# Ribosome-binding factor A: questions at a binder interface

The target is bacterial ribosome-binding factor A.

Target sequence: MRSYKRTDRIASLIKQAMSEIFLYEVHDPKIQAAIVSHVIVTPDIGLARIYVRTMLHADEEQRLALLEELANHKGFLRAAMAKKINLMRAPRLEFYFDDFQDEVARIDELLAKLNAPDGFHND

Starting binder, the first parent sequence: HELTAEEAVREALRSGLKDPVAIEQATKLAIKFLEKVMKNPKSPEEEELAELFYERAKQGDSRYLKYFYKFIQKLKQQ

Modelled complex:
Amino acid sequence: MRSYKRTDRIASLIKQAMSEIFLYEVHDPKIQAAIVSHVIVTPDIGLARIYVRTMLHADEEQRLALLEELANHKGFLRAAMAKKINLMRAPRLEFYFDDFQDEVARIDELLAKLNAPDGFHND
Amino acid sequence: HELTAEEAVREALRSGLKDPVAIEQATKLAIKFLEKVMKNPKSPEEEELAELFYERAKQGDSRYLKYFYKFIQKLKQQ
């Protein structure tokens, strides 16, 4: 049996805790409107990468503003998360905007073009 | 023999991206592979894909490994 179940379980707990903290424990409208879409935890549980997106379309300026507010609240968010999931030593938090769905669409488009016949033959 | 990027990514995907050791190995080898592609890309599409996968691998976003595997498969067909 592989021993990675603990990190996967902790990532799930962090996702749930951070989602509740965003909604109920932060008084910033940008953070309250954010969705925690994915969490990746390093094997030593020293770092949690938190991917966030918005319910509605966000342009680049809105994405950067959200990430800035998350960084400004990082200490509070880390402490609240540790308390909610009862960790003695909370992982450090890194925040990223989640471009995954948009980028998957672009990737699929580009992959289709890689080996596509080039040019149209008039004859 | 030494593990290729393709072999490492296949192993990480086989676990359903739940094996952090396999993911870390795959990510390191993907970065090296992508650095080579970016030095001499054969098309604008290859360059854009390589740069995108490189940036996301540097961020540790393992969700992209499945699509990176598709990219490797497409490059082999050239």

The structures here are computed models, and whether each mutation helps or hurts binding is likewise a computed prediction that no experiment has confirmed.

## 1. L52F/R63T/Y67F/Q78V

Q: Evaluate L52F/R63T/Y67F/Q78V, spread over helices 3 and 4 and the C-terminal tail: better binder, worse binder, or equivalent?

A: Worse binder, by prediction, so the parent sequence stays. In helix 4, the binder's R63 packs on the target's H38 and F100 and forms a salt bridge with D98; T63 keeps only F100. F67 loses Y67's contact with F100 but holds V104 and I107, while F52 touches the same E103 and I107 as L52. V78 loses a marginal contact. The likeliest reason is the missing positive charge opposite D98.

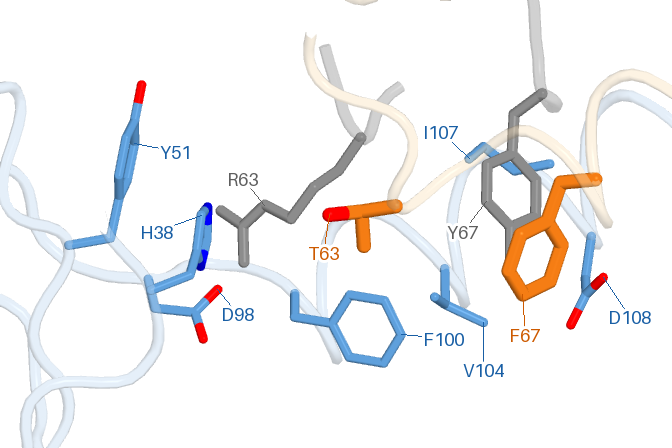
Binder mutations Y67F and R63T near target residues D98, F100, V104 and I107, with old side chains gray, new ones orange and the target's blue. The close-ups each come from a single predicted structure, whose polar contacts are dashed; the text counts only contacts that most of the models share.

## 2. S15M/K18G/Q25E

Q: Would S15M/K18G/Q25E, all near the binder's N-terminal end, be a gain or a loss for binding to the target?

A: Neither one; the predicted affinity is about the same, and the parent sequence is kept. K18, in a loop, packs on the target's Y4 and pairs with D8, whereas G18 merely grazes Y4. Positions 15 and 25 have no steady target contact before or after. Perhaps the K18–D8 charge pair, out at the interface's edge, contributes little.

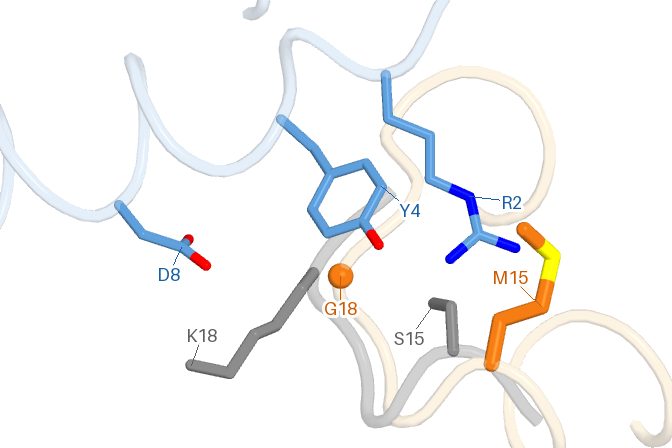
Binder mutations K18G and S15M, with target residues R2, Y4 and D8.

## 3. E48M/L49K/F71L

Q: Good or bad for binding: E48M/L49K/F71L, two mutations in helix 3 and one in helix 4?

A: Bad, and by a large predicted margin; the parent sequence stands. In it, E48 pairs with the target's R106 and packs on L110, L49 nestles against I107, L110 and L111, and F71 covers L111 and L114. The model finds no trustworthy placement for the variant, so its new contacts can't be read. A plausible culprit is K49, which brings a charge to a greasy patch.

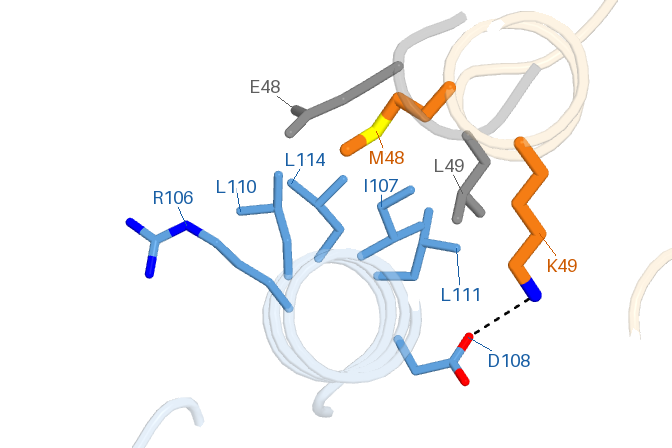
Binder mutations L49K and E48M, with target residues R106, I107, L110 and L111.

## 4. L52Y/R56L/Q59D/K70F

Q: Which direction does the affinity for the target move with L52Y/R56L/Q59D/K70F, three mutations in helix 3 and one in helix 4?

A: Downward, and steeply, in the prediction; the parent sequence remains. R56 forms salt bridges with the target's D99 and E103, and L56 has no steady contact. Y52 trades E103 and I107 for R106, D59 loses Q59's packing on Y96 and its backbone hydrogen bond to R49, and F70 only brushes L111. Nearby, the binder's Y64 lets go of F100 and E103. Losing R56's positive charge beside two acids probably hurts.

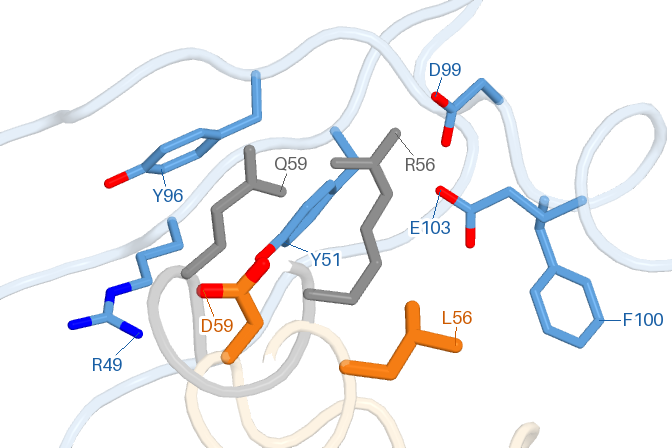
Binder mutations Q59D and R56L, with target residues R49, Y96, D99 and E103.

## 5. L49F/Q59D/K74W

Q: Evaluate L49F/Q59D/K74W, in helices 3 and 4: better binder, worse binder, or equivalent?

A: Much the worse binder, as predicted, and the parent sequence holds. L49 sits against the target's I107, L110 and L111; Q59 lies by R49 and Y96; K74 packs on L111, with hydrogen bonds there and to N115. No reliable docked structure emerges to show what replaces these. F49 is still nonpolar, so its extra bulk may be the trouble, though the two companions could matter as much.

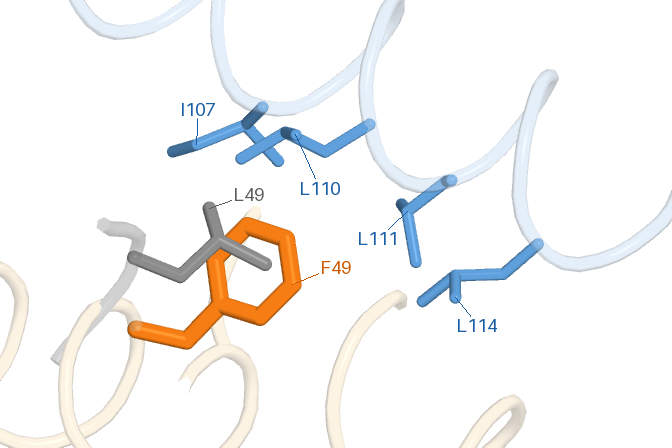
Binder mutation L49F, with target residues I107, L110, L111 and L114.

## 6. Q59E/S62T/R63V

Q: Would Q59E/S62T/R63V, around the turn from helix 3 into helix 4, be a gain or a loss for binding to the target?

A: A loss, and a large one by prediction; the parent sequence continues. Q59 packs on the target's Y96, S62 just reaches I40, and R63 pairs with D98 while lying on H38 and F100. The variant's own pose is too uncertain to interpret. Still, V63 cannot offer D98 a positive charge, which fits the result.

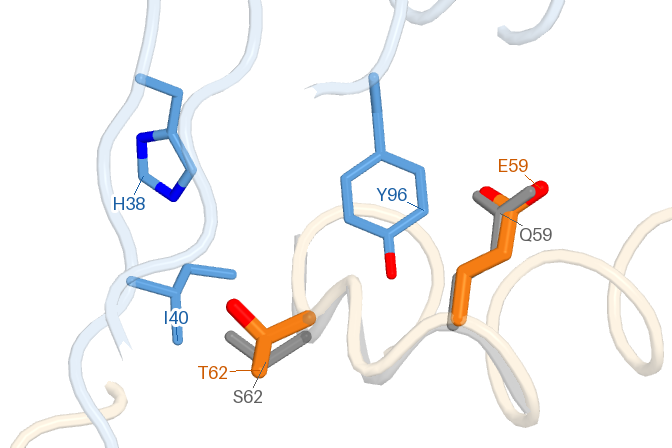
Binder mutations Q59E and S62T, with the variant laid onto the earlier design's pose, near target residues H38, I40 and Y96.

## 7. F53M/Q59K/F71V

Q: Good or bad for binding: F53M/Q59K/F71V, in helices 3 and 4?

A: Bad, according to the prediction, so the parent sequence is unchanged. M53 still packs on the target's I107, as F53 does. K59 loses Q59's contacts with R49 and Y96, and V71 keeps L111 but drops L114. The binder's K74 swaps a backbone hydrogen bond to N115 for a side-chain one. V71 is probably too small to cover both leucines.

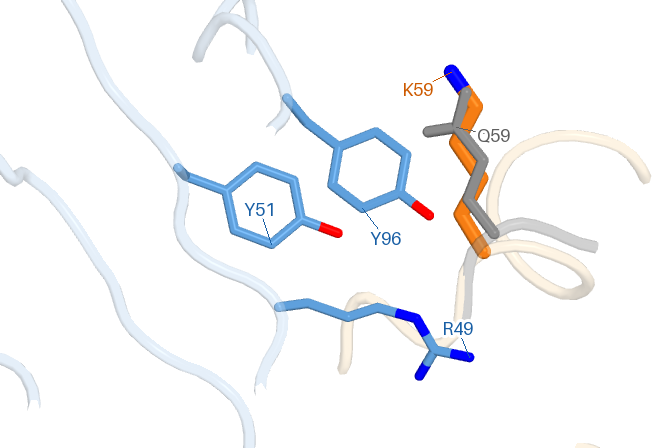
Binder mutation Q59K, with target residues R49, Y51 and Y96.

## 8. E46L/F53Y/R63E

Q: Which direction does the affinity for the target move with E46L/F53Y/R63E, two mutations in helix 3 and one in helix 4?

A: Downward, far downward, by prediction; the parent sequence survives. E46 hardly meets the target's L114, F53 packs on I107, and R63 forms its salt bridge with D98. The variant yields no dependable pose. Simple charge offers one explanation: E63 would set a negative group near the negative D98, where the parent sequence has a positive one.

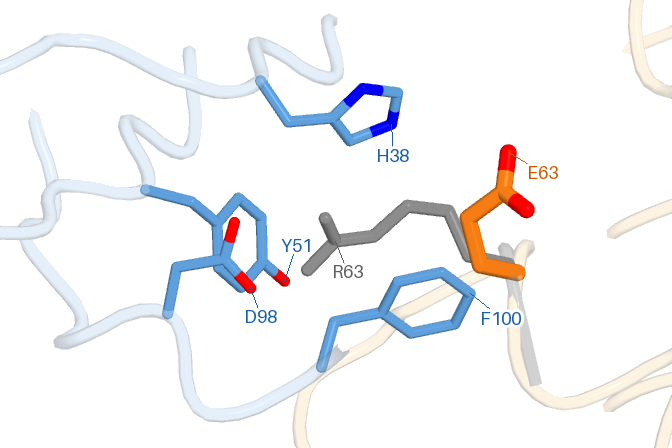
Binder mutation R63E, with the variant laid onto the earlier design's pose, near target residues H38, D98 and F100.

## 9. E45F/L52H/G60W

Q: Evaluate E45F/L52H/G60W, two mutations in helix 3 and one in the loop after it: better binder, worse binder, or equivalent?

A: Equivalent, or nearly so, in the prediction; the parent sequence is retained. F45 keeps E45's packing on the target's L110 and K113. H52 holds E103 and I107 and adds a hydrogen bond to E103, while W60 packs on R49 and gains a backbone hydrogen bond to Y51. Against that, the binder's Y64 loses F100 and E103. The new contacts may simply offset the lost ones.

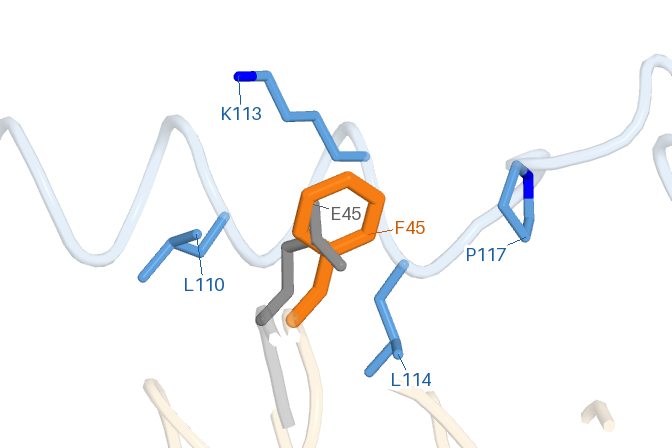
Binder mutation E45F, with target residues L110, K113, L114 and P117.

## 10. K18E/E46R/L49Y/L52A

Q: Would K18E/E46R/L49Y/L52A, one loop mutation and three in helix 3, be a gain or a loss for binding to the target?

A: A loss, predicted to be large, and the parent sequence carries on. K18 pairs with the target's D8, E46 scarcely meets L114, L49 packs on I107, L110 and L111, and L52 on E103 and I107. With no believable pose, the new contacts are unknown. Y49 may suit its greasy surroundings poorly, being both larger and more polar than leucine.

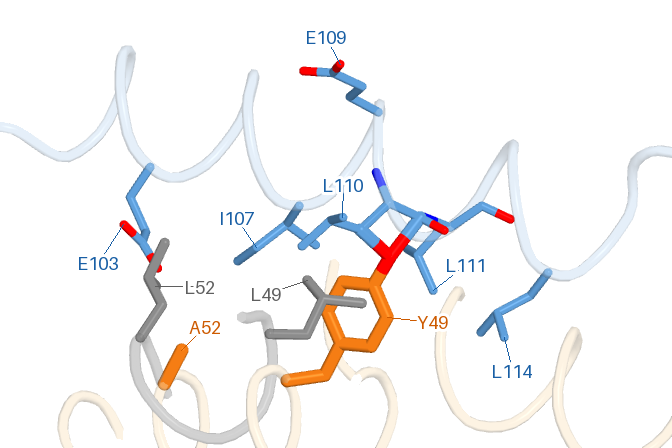
Binder mutations L49Y and L52A, with target residues E103, I107, L110 and L111.

## 11. S15F/P20N/F53W/K74F

Q: Good or bad for binding: S15F/P20N/F53W/K74F, scattered across all four helices?

A: Bad, the prediction says, and the parent sequence stays put. N20 swaps P20's packing on the target's Y4 and P43 for hydrogen bonds to T7 and the backbone of V41. W53 still packs on I107, and F15 touches nothing on the target. F74 packs on L114 and N115 but loses K74's hydrogen bonds and its hold on L111. The nonpolar F74 side chain cannot replace lysine's hydrogen bond, which may be the cost.

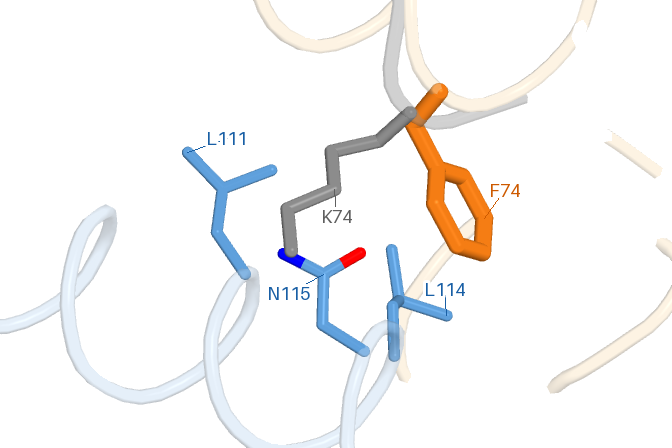
Binder mutation K74F, with target residues L111, L114 and N115.

## 12. V21E/E46Q/Q59M/Q78L

Q: Which direction does the affinity for the target move with V21E/E46Q/Q59M/Q78L, in helices 2 and 3 and the C-terminal tail?

A: Upward, by prediction, and this variant becomes the parent sequence. E21 gains packing and a hydrogen bond at the target's Y4, where V21 has no steady contact. M59 packs on R49 and Y51 rather than Y96, and L78 packs on L114, which Q78 only skims. Q46 changes little. Greasy L78 beside greasy L114 is a sensible match, but the four mutations arrive together and none can claim the gain.

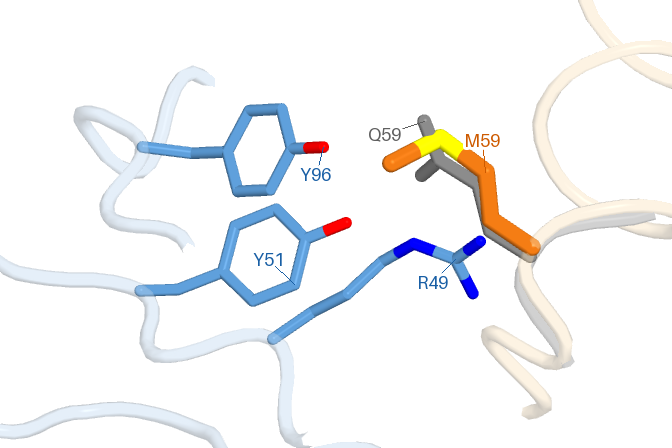
Binder mutation Q59M, with the old binder laid onto the new pose, near target residues R49, Y51 and Y96.

## 13. P20V/A57F/Y67E

Q: Evaluate P20V/A57F/Y67E, one mutation in each of helices 2, 3 and 4: better binder, worse binder, or equivalent?

A: Better binder, as predicted, and the new parent sequence. The contacts don't explain why. V20 keeps the target's Y4 but loses K5, and F57, like A57, has no steady target contact. E67 keeps V104 and I107, loses F100, and sits close to D108, which is also negative. That last feature should, if anything, count against binding.

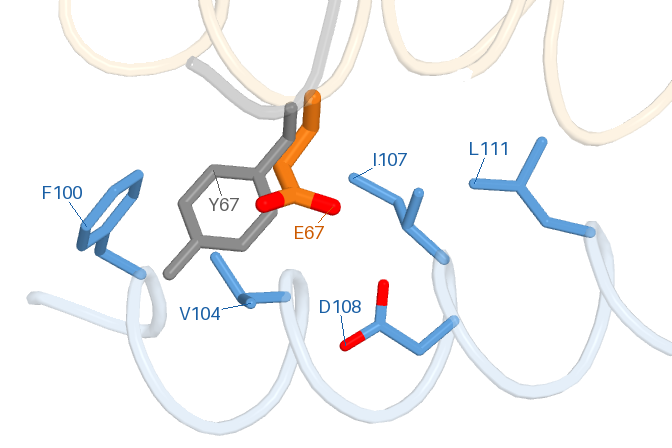
Binder mutation Y67E, with target residues F100, V104, I107 and D108.

## 14. M59R/E67Y/L78Q

Q: Would M59R/E67Y/L78Q, in helices 3 and 4 and the tail, be a gain or a loss for binding to the target?

A: A loss, by prediction, so the parent sequence is kept. On paper there is much to like: R59 forms a salt bridge with the target's D99 and hydrogen bonds around Y51 and F97, and Y67 regains F100. But Q78 barely reaches L114, and the binder's K70 loses its salt bridge with D108. Polar Q78 is probably a weaker partner for L114 than leucine.

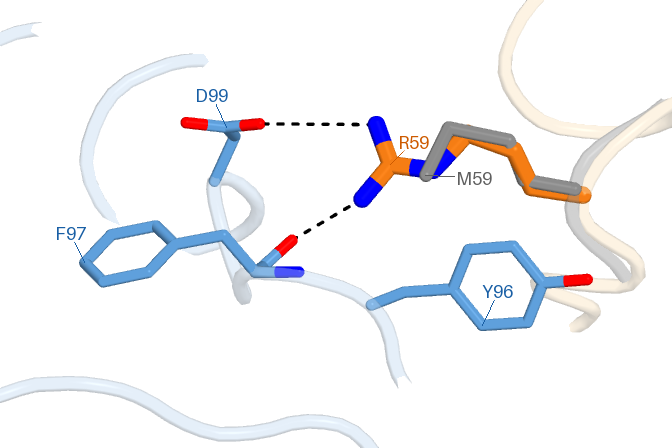
Binder mutation M59R, with the old binder laid onto the new pose, near target residues Y96, F97 and D99.

## 15. G60A/R63Q/K74R

Q: Good or bad for binding: G60A/R63Q/K74R, one loop mutation and two in helix 4?

A: Bad, with a large predicted drop; the parent sequence persists. R74 packs on the target's L111 and N115 just as K74 does, and A60 brushes I40 as G60 does. Q63, however, keeps F100 but loses H38 and the salt bridge with D98. Glutamine is polar but uncharged, so it probably cannot stand in for arginine here.

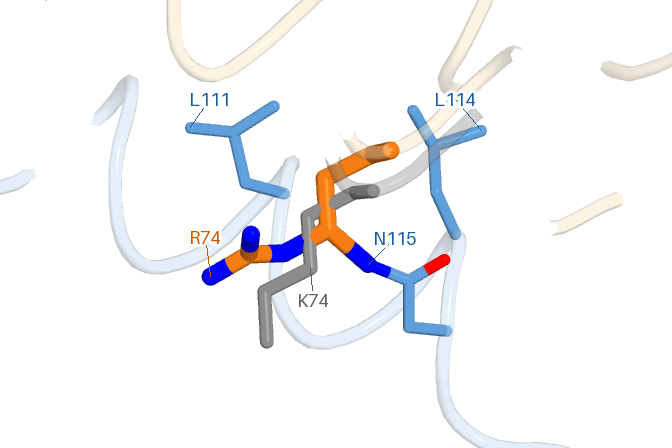
Binder mutation K74R, with target residues L111, L114 and N115.

## 16. E45G/L52I/D61E/F71M

Q: Which direction does the affinity for the target move with E45G/L52I/D61E/F71M, across helix 3, the loop and helix 4?

A: Downward, by a wide predicted margin; the parent sequence is not replaced. G45 gives up E45's packing on the target's L110 and K113, and M71 keeps L111 but not L114. I52 holds I107 and adds R106, and E61 gains contact with Y51, including a hydrogen bond. Glycine has no side chain to cover the surface, a likely part of the loss.

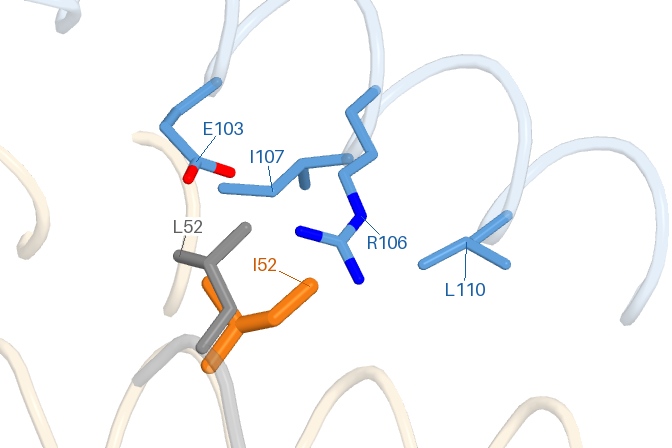
Binder mutation L52I, with target residues E103, R106, I107 and L110.

## 17. V20L/S43Y/E48I/F53L

Q: Evaluate V20L/S43Y/E48I/F53L, in helices 2 and 3 and the loop between them: better binder, worse binder, or equivalent?

A: Equivalent, more or less, in the prediction, so the parent sequence stays. L20 reaches the target's K5 and D8 as well as Y4. I48 keeps L110 but loses E48's salt bridge with R106, L53 only grazes I107, and Y43 has no steady contact. The longer L20 side chain may compensate for what helix 3 gives up.

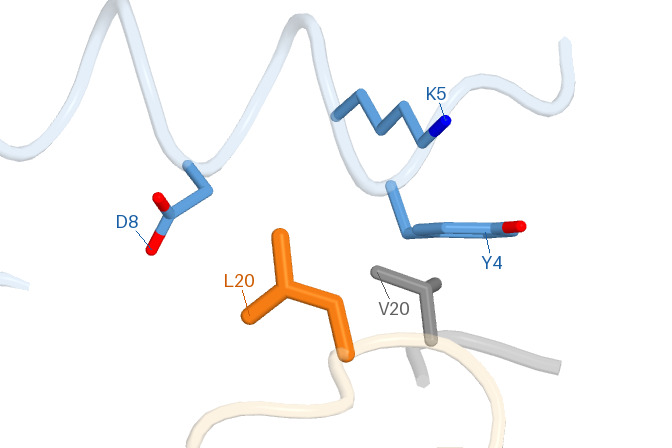
Binder mutation V20L, with target residues Y4, K5 and D8.

## The overall best

The best design is the parent sequence set by P20V/A57F/Y67E, which also carries V21E/E46Q/Q59M/Q78L. It is predicted to bind far better than the starting binder.

Final sequence: HELTAEEAVREALRSGLKDVEAIEQATKLAIKFLEKVMKNPKSPEQEELAELFYERFKMGDSRYLKEFYKFIQKLKQL

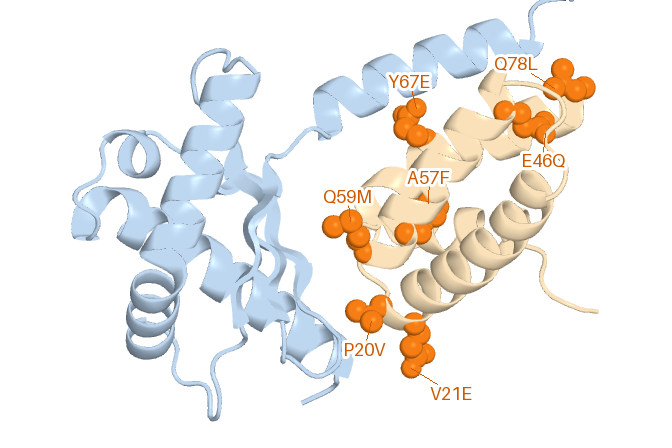
The whole final complex, with the target pale blue, the binder pale orange and the side chains that differ from the start shown as orange spheres.

## What this target wants from a binder

The predictions favor a binder whose helices 3 and 4 lay a greasy strip along the target's I107, L110, L111 and L114, with charges at its border. Since mutations were always tested in groups, each lesson is a tendency rather than a proof.

Position 49 favors leucine: lysine, phenylalanine and tyrosine all appear in much weaker variants. Position 71 favors phenylalanine over the smaller or slimmer leucine, valine and methionine. Position 53 seems looser, as leucine is tolerated there. Leucine suits position 78, beside L114.

Position 63 calls for arginine, facing D98; threonine, valine, glutamine and glutamate all coincide with losses. R56, near D99 and E103, looks worth keeping too, on the evidence of one variant. E48 pairs with R106, yet isoleucine is tolerated, so that charge seems helpful rather than essential.

Position 59 favors uncharged methionine; every charged replacement falls in a weaker variant. Position 45 needs a side chain that covers L110 and K113, which glycine cannot do. K74 is best left alone. Glutamate at position 67 belongs to the best design, but its benefit remains unexplained.

Above all, avoid placing charge or excess bulk at position 49, or removing the positive charge at position 63.